Fitting a minibinder to an Anaerotignum helix-turn-helix protein

The binder covers a mostly helical surface of its target, a helix-turn-helix domain-containing protein from Anaerotignum. Leucines and aromatic rings form a hydrophobic patch there, bordered by charged side chains.

Target sequence: MNERLKELRKTLKLTQKEFGEKIGVTNFTISDIEKGKLSLTERNLNLICERFNVNKEWLKNGTGGMFLPDLPVDEFSCLLSEIEESDDEFIKNFLWSYWQLDEKGKQVIKDFLKALVEGQKK

Starting binder, with 66 residues in three helices: SRMAKIYVMAALDLLAFLVEAKYGDEENARRLEEVRERLERGEISLYQAKFEGAEIIKEVLEKASQ

Predicted structure:
Amino acid sequence: MNERLKELRKTLKLTQKEFGEKIGVTNFTISDIEKGKLSLTERNLNLICERFNVNKEWLKNGTGGMFLPDLPVDEFSCLLSEIEESDDEFIKNFLWSYWQLDEKGKQVIKDFLKALVEGQKK
Amino acid sequence: SRMAKIYVMAALDLLAFLVEAKYGDEENARRLEEVRERLERGEISLYQAKFEGAEIIKEVLEKASQ
């Protein structure tokens, strides 16, 4: 963990002072953590991951990549990544209204969409 | 925002259904439903739910293009 913290900081091209400023700790605290004299608190771990988009499992355990990947962009995934920022009030109202339906109502909507999709195959 | 969570949960529920209905991909449909459940329970962040959902959809589309 301490070695991965140093690797992260160097990858970000930040001094210990600059890195500490982003998460509200001193450069001495960063130095002590990198040397293994202090452990990262859970608070500091969460701040680092939030501030720098770091993969928490990589920082803790070394599993996966250092950073969370950028969200992929394709026809369906754009909906997930951009829906809050969309100017399309129809789709937002549709999704909100859909979620309010009981399970029978949701199933009616799903059956309609299935029929629509099957119609588009031609 | 709080509305964004609702939008993402609705989208994941519909996508899980469409993945099964259009592509017959039961495994990835189940994975999408699990992402929605974890988001609803607060076990993952909105960002993580969007990321996991997008990766599953990418896998579905790549398989369908083979």

All structures and changes in binding described here are computed, not measured. Target residues are labelled as such, and all others belong to the binder.

A variant of the starting design combines F17P, K50A and E55R. In helix 1, F17 rests against target K110 and K114; in helix 3, K50 meets target L71 and L80, and E55 meets target P72. In what direction, if any, would these replacements move binding?

Downward, by prediction, and no reliable pose emerges. Proline may disrupt helix 1, though its effect cannot be separated from the others.

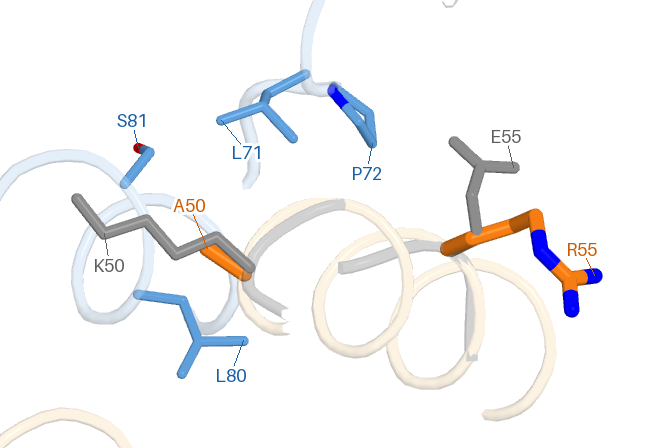
K50A and E55R on the earlier pose near target L71, P72 and L80, with old side chains gray, new ones orange and target residues blue. In every panel, a dashed line is a polar contact in that particular model; only those that persist from model to model count as bonds in the text.

Along helix 1, Y7 touches target I83, K92 and L95, A10 touches target L95 and W99, and L14 touches target F94 and Y98. How does a variant with Y7W, A10L and L14A fare against the starting design?

It is predicted to fare worse, and its placement is uncertain. The larger side chains may crowd the interface, while alanine may leave a hollow.

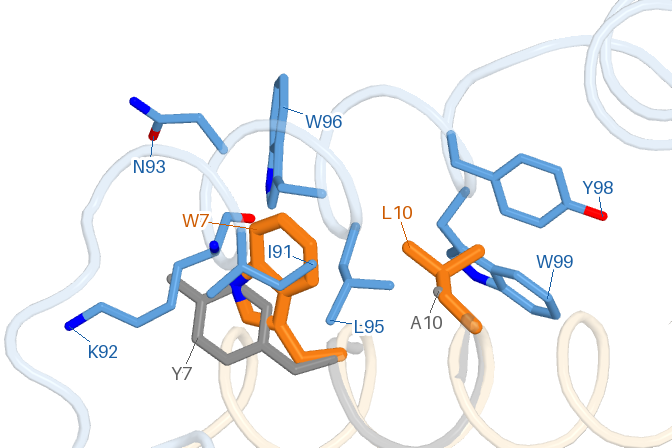
Y7W and A10L on the earlier pose, near target K92, L95 and W99.

Also in helix 1, A11 grazes target L80 and L95, A21 meets target K114, and K22 meets target V117. What would A11Y, A21E and K22M do to complex formation?

It is predicted to be favoured, making this the best design so far. Y11 lies against target L79 and L80. E21 forms a salt bridge with target K114, despite the nearby negative charge of target E118, and M22 only brushes target V117. Filling hydrophobic space and pairing charges could both contribute.

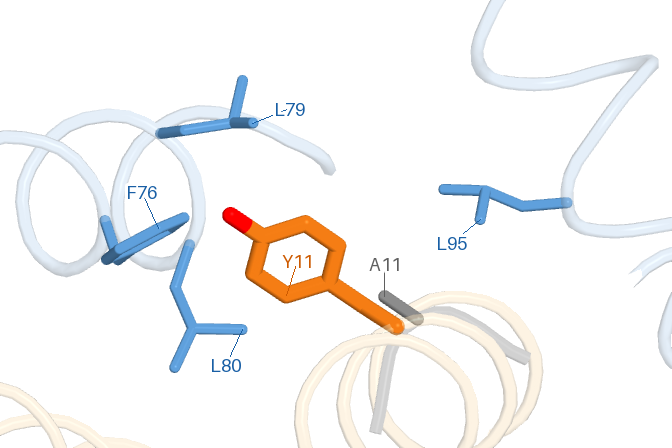
A11Y beside target F76, L79, L80 and L95.

In this design, Y47 of helix 3 scarcely reaches target N53. Is Y47R harmful or helpful to the complex?

Helpful, as modelled, and it is kept. Arginine lies against target N53 and hydrogen bonds to it, so a long, flexible donor seems to suit this polar loop. Elsewhere, Y11 gains contact with target L95 and L12 with target L80, while K50 hydrogen bonds to the backbone of target S81.

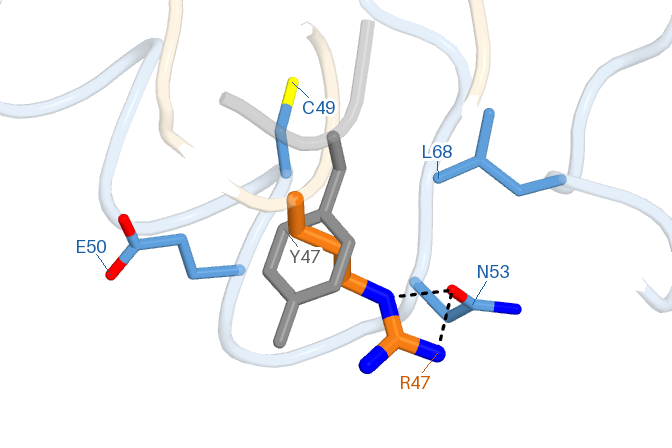
Y47R near target E50, N53 and L68.

F17 still meets target K110 and K114, while R36 in helix 2 touches target W99 and L61 in helix 3 touches target D74. What happens to binding with F17V, R36M and L61M?

Predicted binding improves, and all three carry forward. V17 adds target L113 to the old contacts, M36 stays on target W99, and M61 reaches target F76. L18 also gains target L113. E21 loses its salt bridge but gains contact with target V117 and a backbone hydrogen bond to target K121. Closer hydrophobic packing is a plausible shared cause.

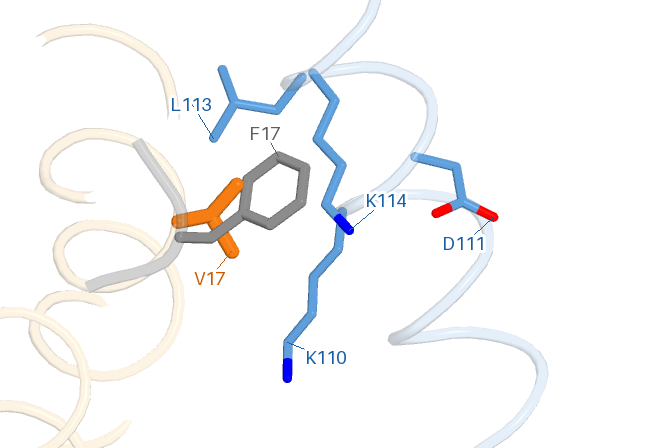
F17V beside target K110, L113 and K114.

In helix 1, A4 meets target E84, and L14 nestles among target F94, Y98 and L113. In helix 3, A54 skims target S77 and L80. Which way, if any, would A4T, L14A and A54S move binding?

Sharply downward in the prediction, with no dependable pose. Shortening L14 probably empties a hydrophobic pocket, although the two new hydroxyl groups may also cost something.

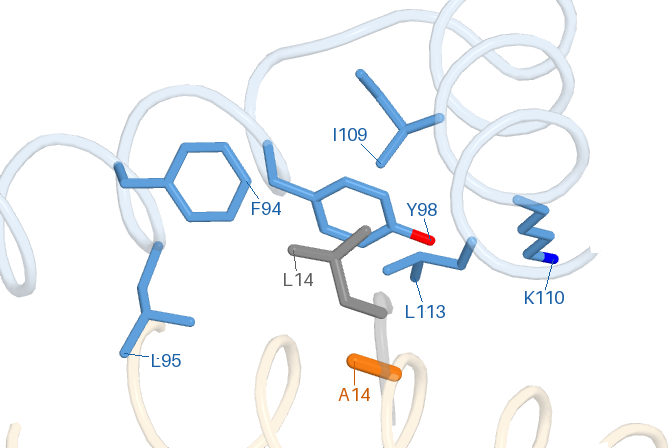
L14A among target F94, Y98 and L113.

Y11 now hydrogen bonds to the backbone of target F76 and contacts target F76, L79, L80 and L95. How does Y11A fare against the best design so far?

Its computed binding is worse. Alanine has only glancing contact with target L80 and L95, and K50 loses its hold on target S81. This lone reversal supports a contribution from tyrosine itself, probably through both its bulk and its hydrogen bond.

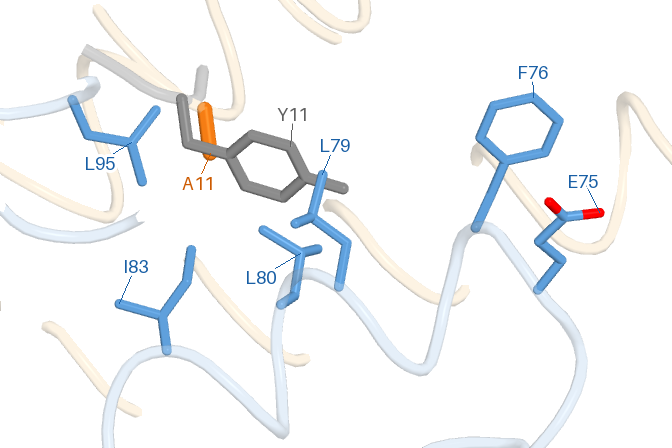
Y11A near target F76, L79, L80 and L95.

From helix 3, K50 touches target S81, hydrogen bonds to its backbone and forms a salt bridge with target E84. How would K50F affect complex formation?

It is predicted to be strongly disfavoured, and the binder cannot be placed reliably. A phenyl ring can supply neither polar interaction, which likely explains the loss.

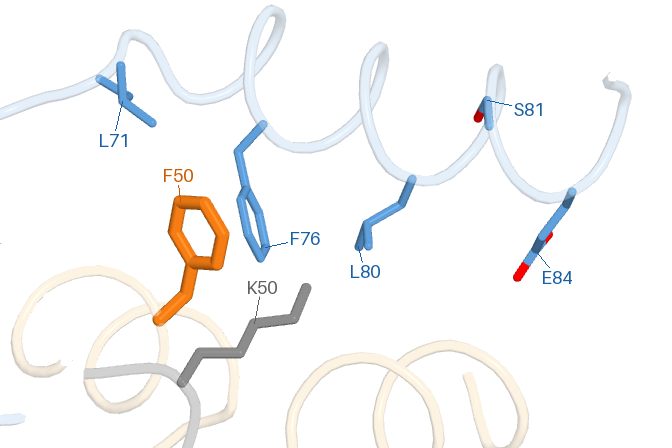
K50F beside target L80, S81 and E84.

L14 sits among target F94, Y98 and L113, and I57 in helix 3 leans on target F76. Are L14K and I57W together harmful or helpful?

Very harmful, by prediction, leaving no trustworthy pose. Burying a charge among hydrophobic groups is usually costly, and tryptophan may be too large for position 57.

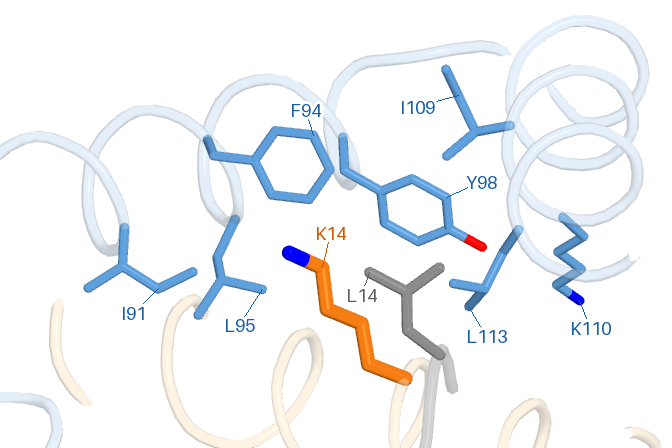
L14K on the earlier pose, among target F94, Y98 and L113.

Late in helix 1, E21 touches target K114 and V117, and its backbone hydrogen bonds to target K121. I57 contacts target F76. What is the effect of E21P with I57V?

Unfavourable: modelled binding suffers. P21 keeps the hydrogen bond and touches target V117 and E118, but L14 and V17 both lose target L113. V57 leaves target F76 and merely grazes target S77. Proline may distort the helix, and valine may be too short.

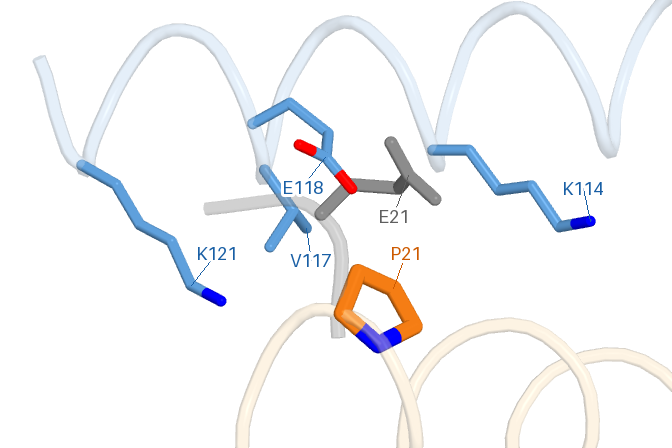
E21P near target K114, V117, E118 and K121.

Another variant combines L14M, E21D and R47I. L14 occupies its pocket by target F94, and E21 lies along target K114 and V117, while R47 currently has no stable partner. In what direction, if any, would binding move?

Far downward, according to the prediction. Without a credible pose, contacts cannot explain why. The pocket may need leucine's branched shape, but either of the other replacements could be responsible.

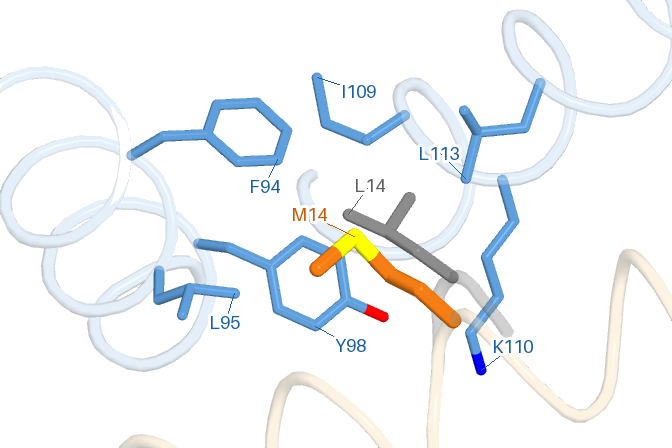
L14M among target F94, Y98 and L113.

Early in helix 1, I6 rests against target W96 and W99. How does I6W fare against the best design so far?

It is predicted to fare much worse. W6 touches both tryptophans and adds target L95, but the binder shifts. M3 loses target W96, A4 loses target E84 and Y11 loses target L95, although R47 and F51 gain contacts. The bulky ring seems to fit only by displacing its neighbours.

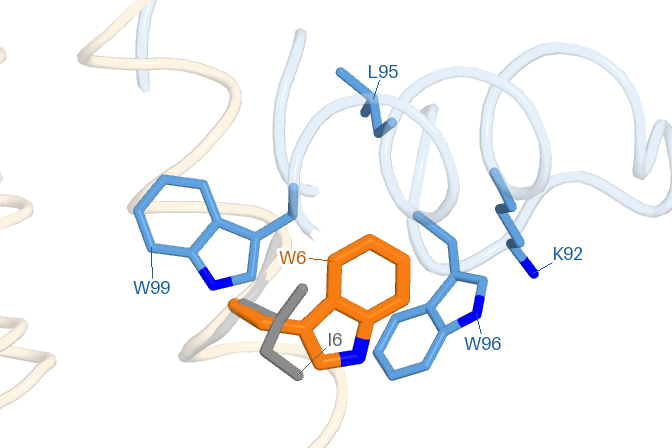
I6W near target L95, W96 and W99, with the old binder laid onto the new pose.

D13 in helix 1 hydrogen bonds to target Y98 and forms a salt bridge with target K110, whereas E55 has no lasting contact. What would D13F and E55Q do to complex formation?

It is predicted to be heavily disfavoured, with no settled pose. Removing the polar interactions of D13 is the likelier cause, though that replacement is not tested alone.

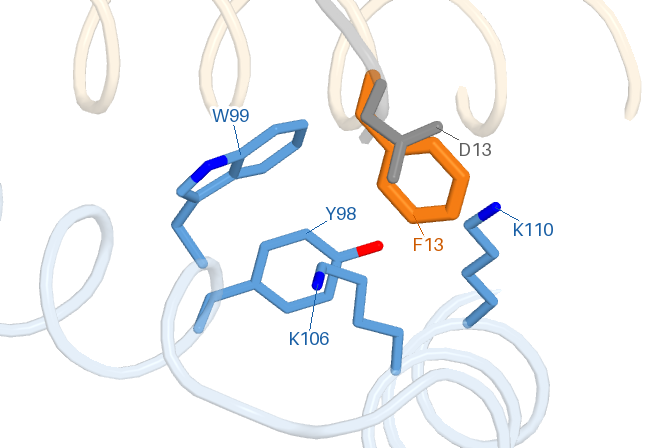
D13F on the earlier pose, near target Y98, W99 and K110.

In helix 1, V8 touches target L80, and L18 touches target F76 and L113. Are V8T and L18F together harmful or helpful?

Helpful in the model, giving a new best design so far. F18 spans target F76 and V117, while T8 lightly brushes target L80 and I83. The aromatic ring may fill this hydrophobic stretch better, but the credit belongs to the pair.

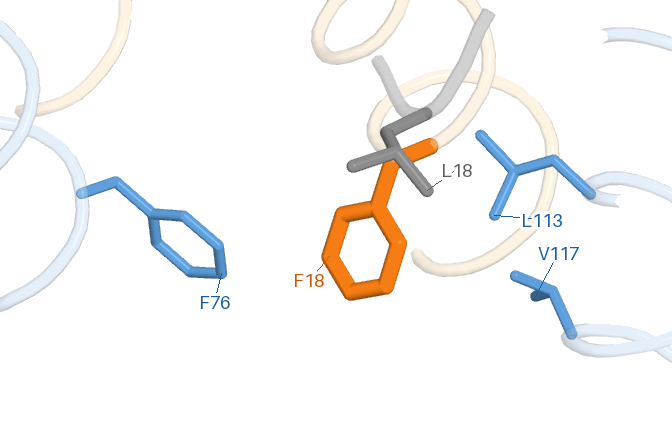
L18F beside target F76, L113 and V117.

Y11 hydrogen bonds to the backbone of target F76 and lies among target L79, L80, I83 and L95. L12 meets target L80, and I57 meets target F76 and S77. What happens with Y11I, L12F and I57Y?

Binding is expected to weaken. I11 loses the hydrogen bond and target L79, while F12 and Y57 both touch target F76. Y7 and A10 also lose contacts. The new rings apparently fail to make up for the tyrosine lost at position 11.

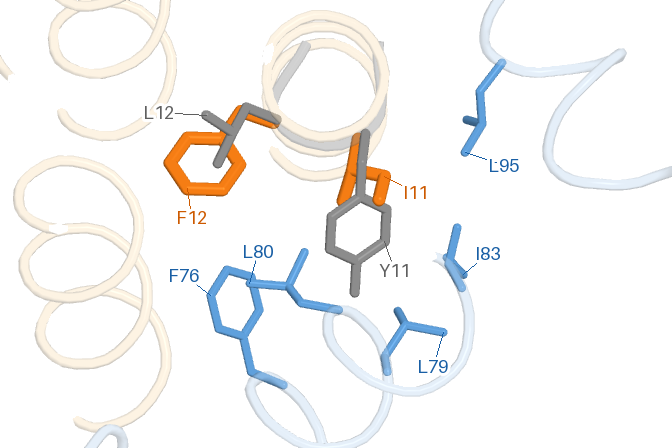
Y11I and L12F near target F76, L79, L80 and I83.

Y11 has those same partners in the best design so far, where F51 in helix 3 touches target N55 and L68 and E55 has no regular partner. What is the effect of Y11F, F51H and E55I?

Unfavourable: predicted binding suffers. F11 retains much of the packing but lacks the hydrogen bond, H51 moves to target P69 and L71, and I55 finds no partner. F18 also loses target F76. The missing hydroxyl may matter, though this variant does not isolate it.

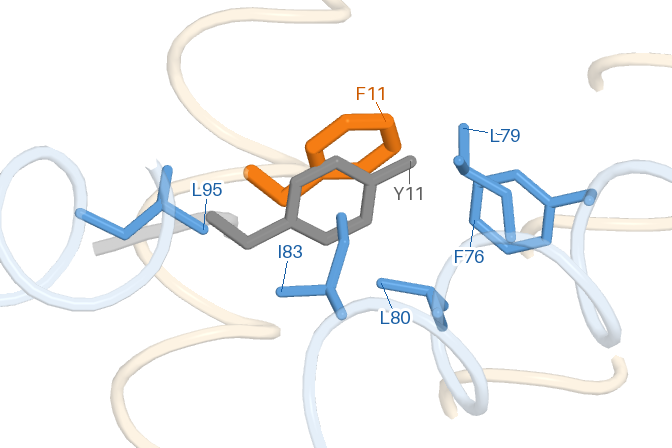
Y11F among target F76, L79, L80 and I83.

E43 lies in a loop without steady target contact, F51 meets target N55 and L68, and M61 meets target F76. Which way, if any, would E43D, F51S and M61K move binding?

Downward, as computed. Neither D43 nor S51 holds onto the target, and K61 lies against target D74 instead. Lost hydrophobic packing from helix 3 is a reasonable explanation.

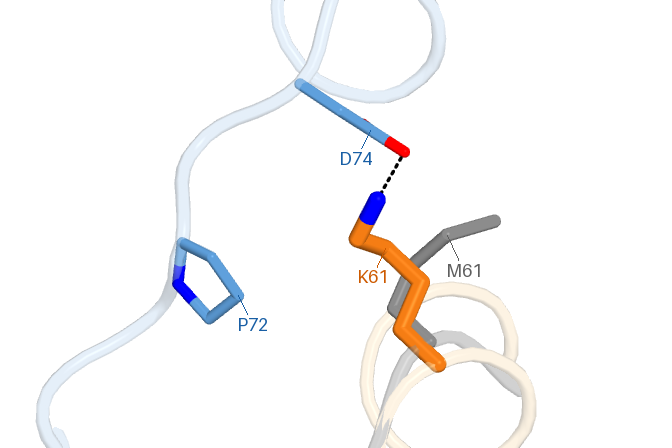
M61K near target P72 and D74, with the old binder laid onto the new pose.

The best design overall carries V8T, A11Y, F17V, L18F, A21E, K22M, R36M, Y47R and L61M. It is predicted to bind far better than the starting design, and its interface is modelled with confidence.

Its sequence: SRMAKIYTMAYLDLLAVFVEEMYGDEENARRLEEVMERLERGEISLRQAKFEGAEIIKEVMEKASQ

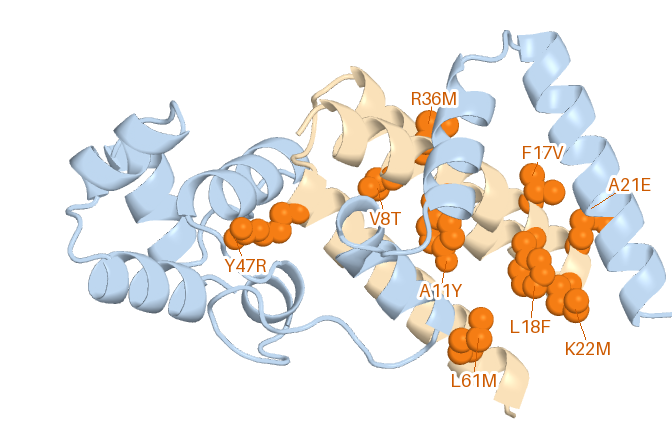
The whole final complex, with the target pale blue, the binder pale orange and side chains that differ from the start as orange spheres.

Against this target, the predictions favour an interface carried by helix 1. They favour tyrosine at position 11, packing by target L79 and L80 and bonding to the backbone of target F76, and isoleucine over a bulky ring at position 6. Combined replacements suggest, less directly, leucine at 14 for the hydrophobic pocket, aspartate at 13 for target Y98 and K110, compact valine at 17 and an aromatic ring at 18.

From helix 3, the predictions favour lysine at 50 for target S81 and E84, arginine at 47 for target N53, and probably hydrophobic side chains at 51, 57 and 61. They argue against shrinking Y11 or putting aromatic rings at 6 and 50 and, more tentatively, against replacing D13 or L14 or introducing proline into helix 1.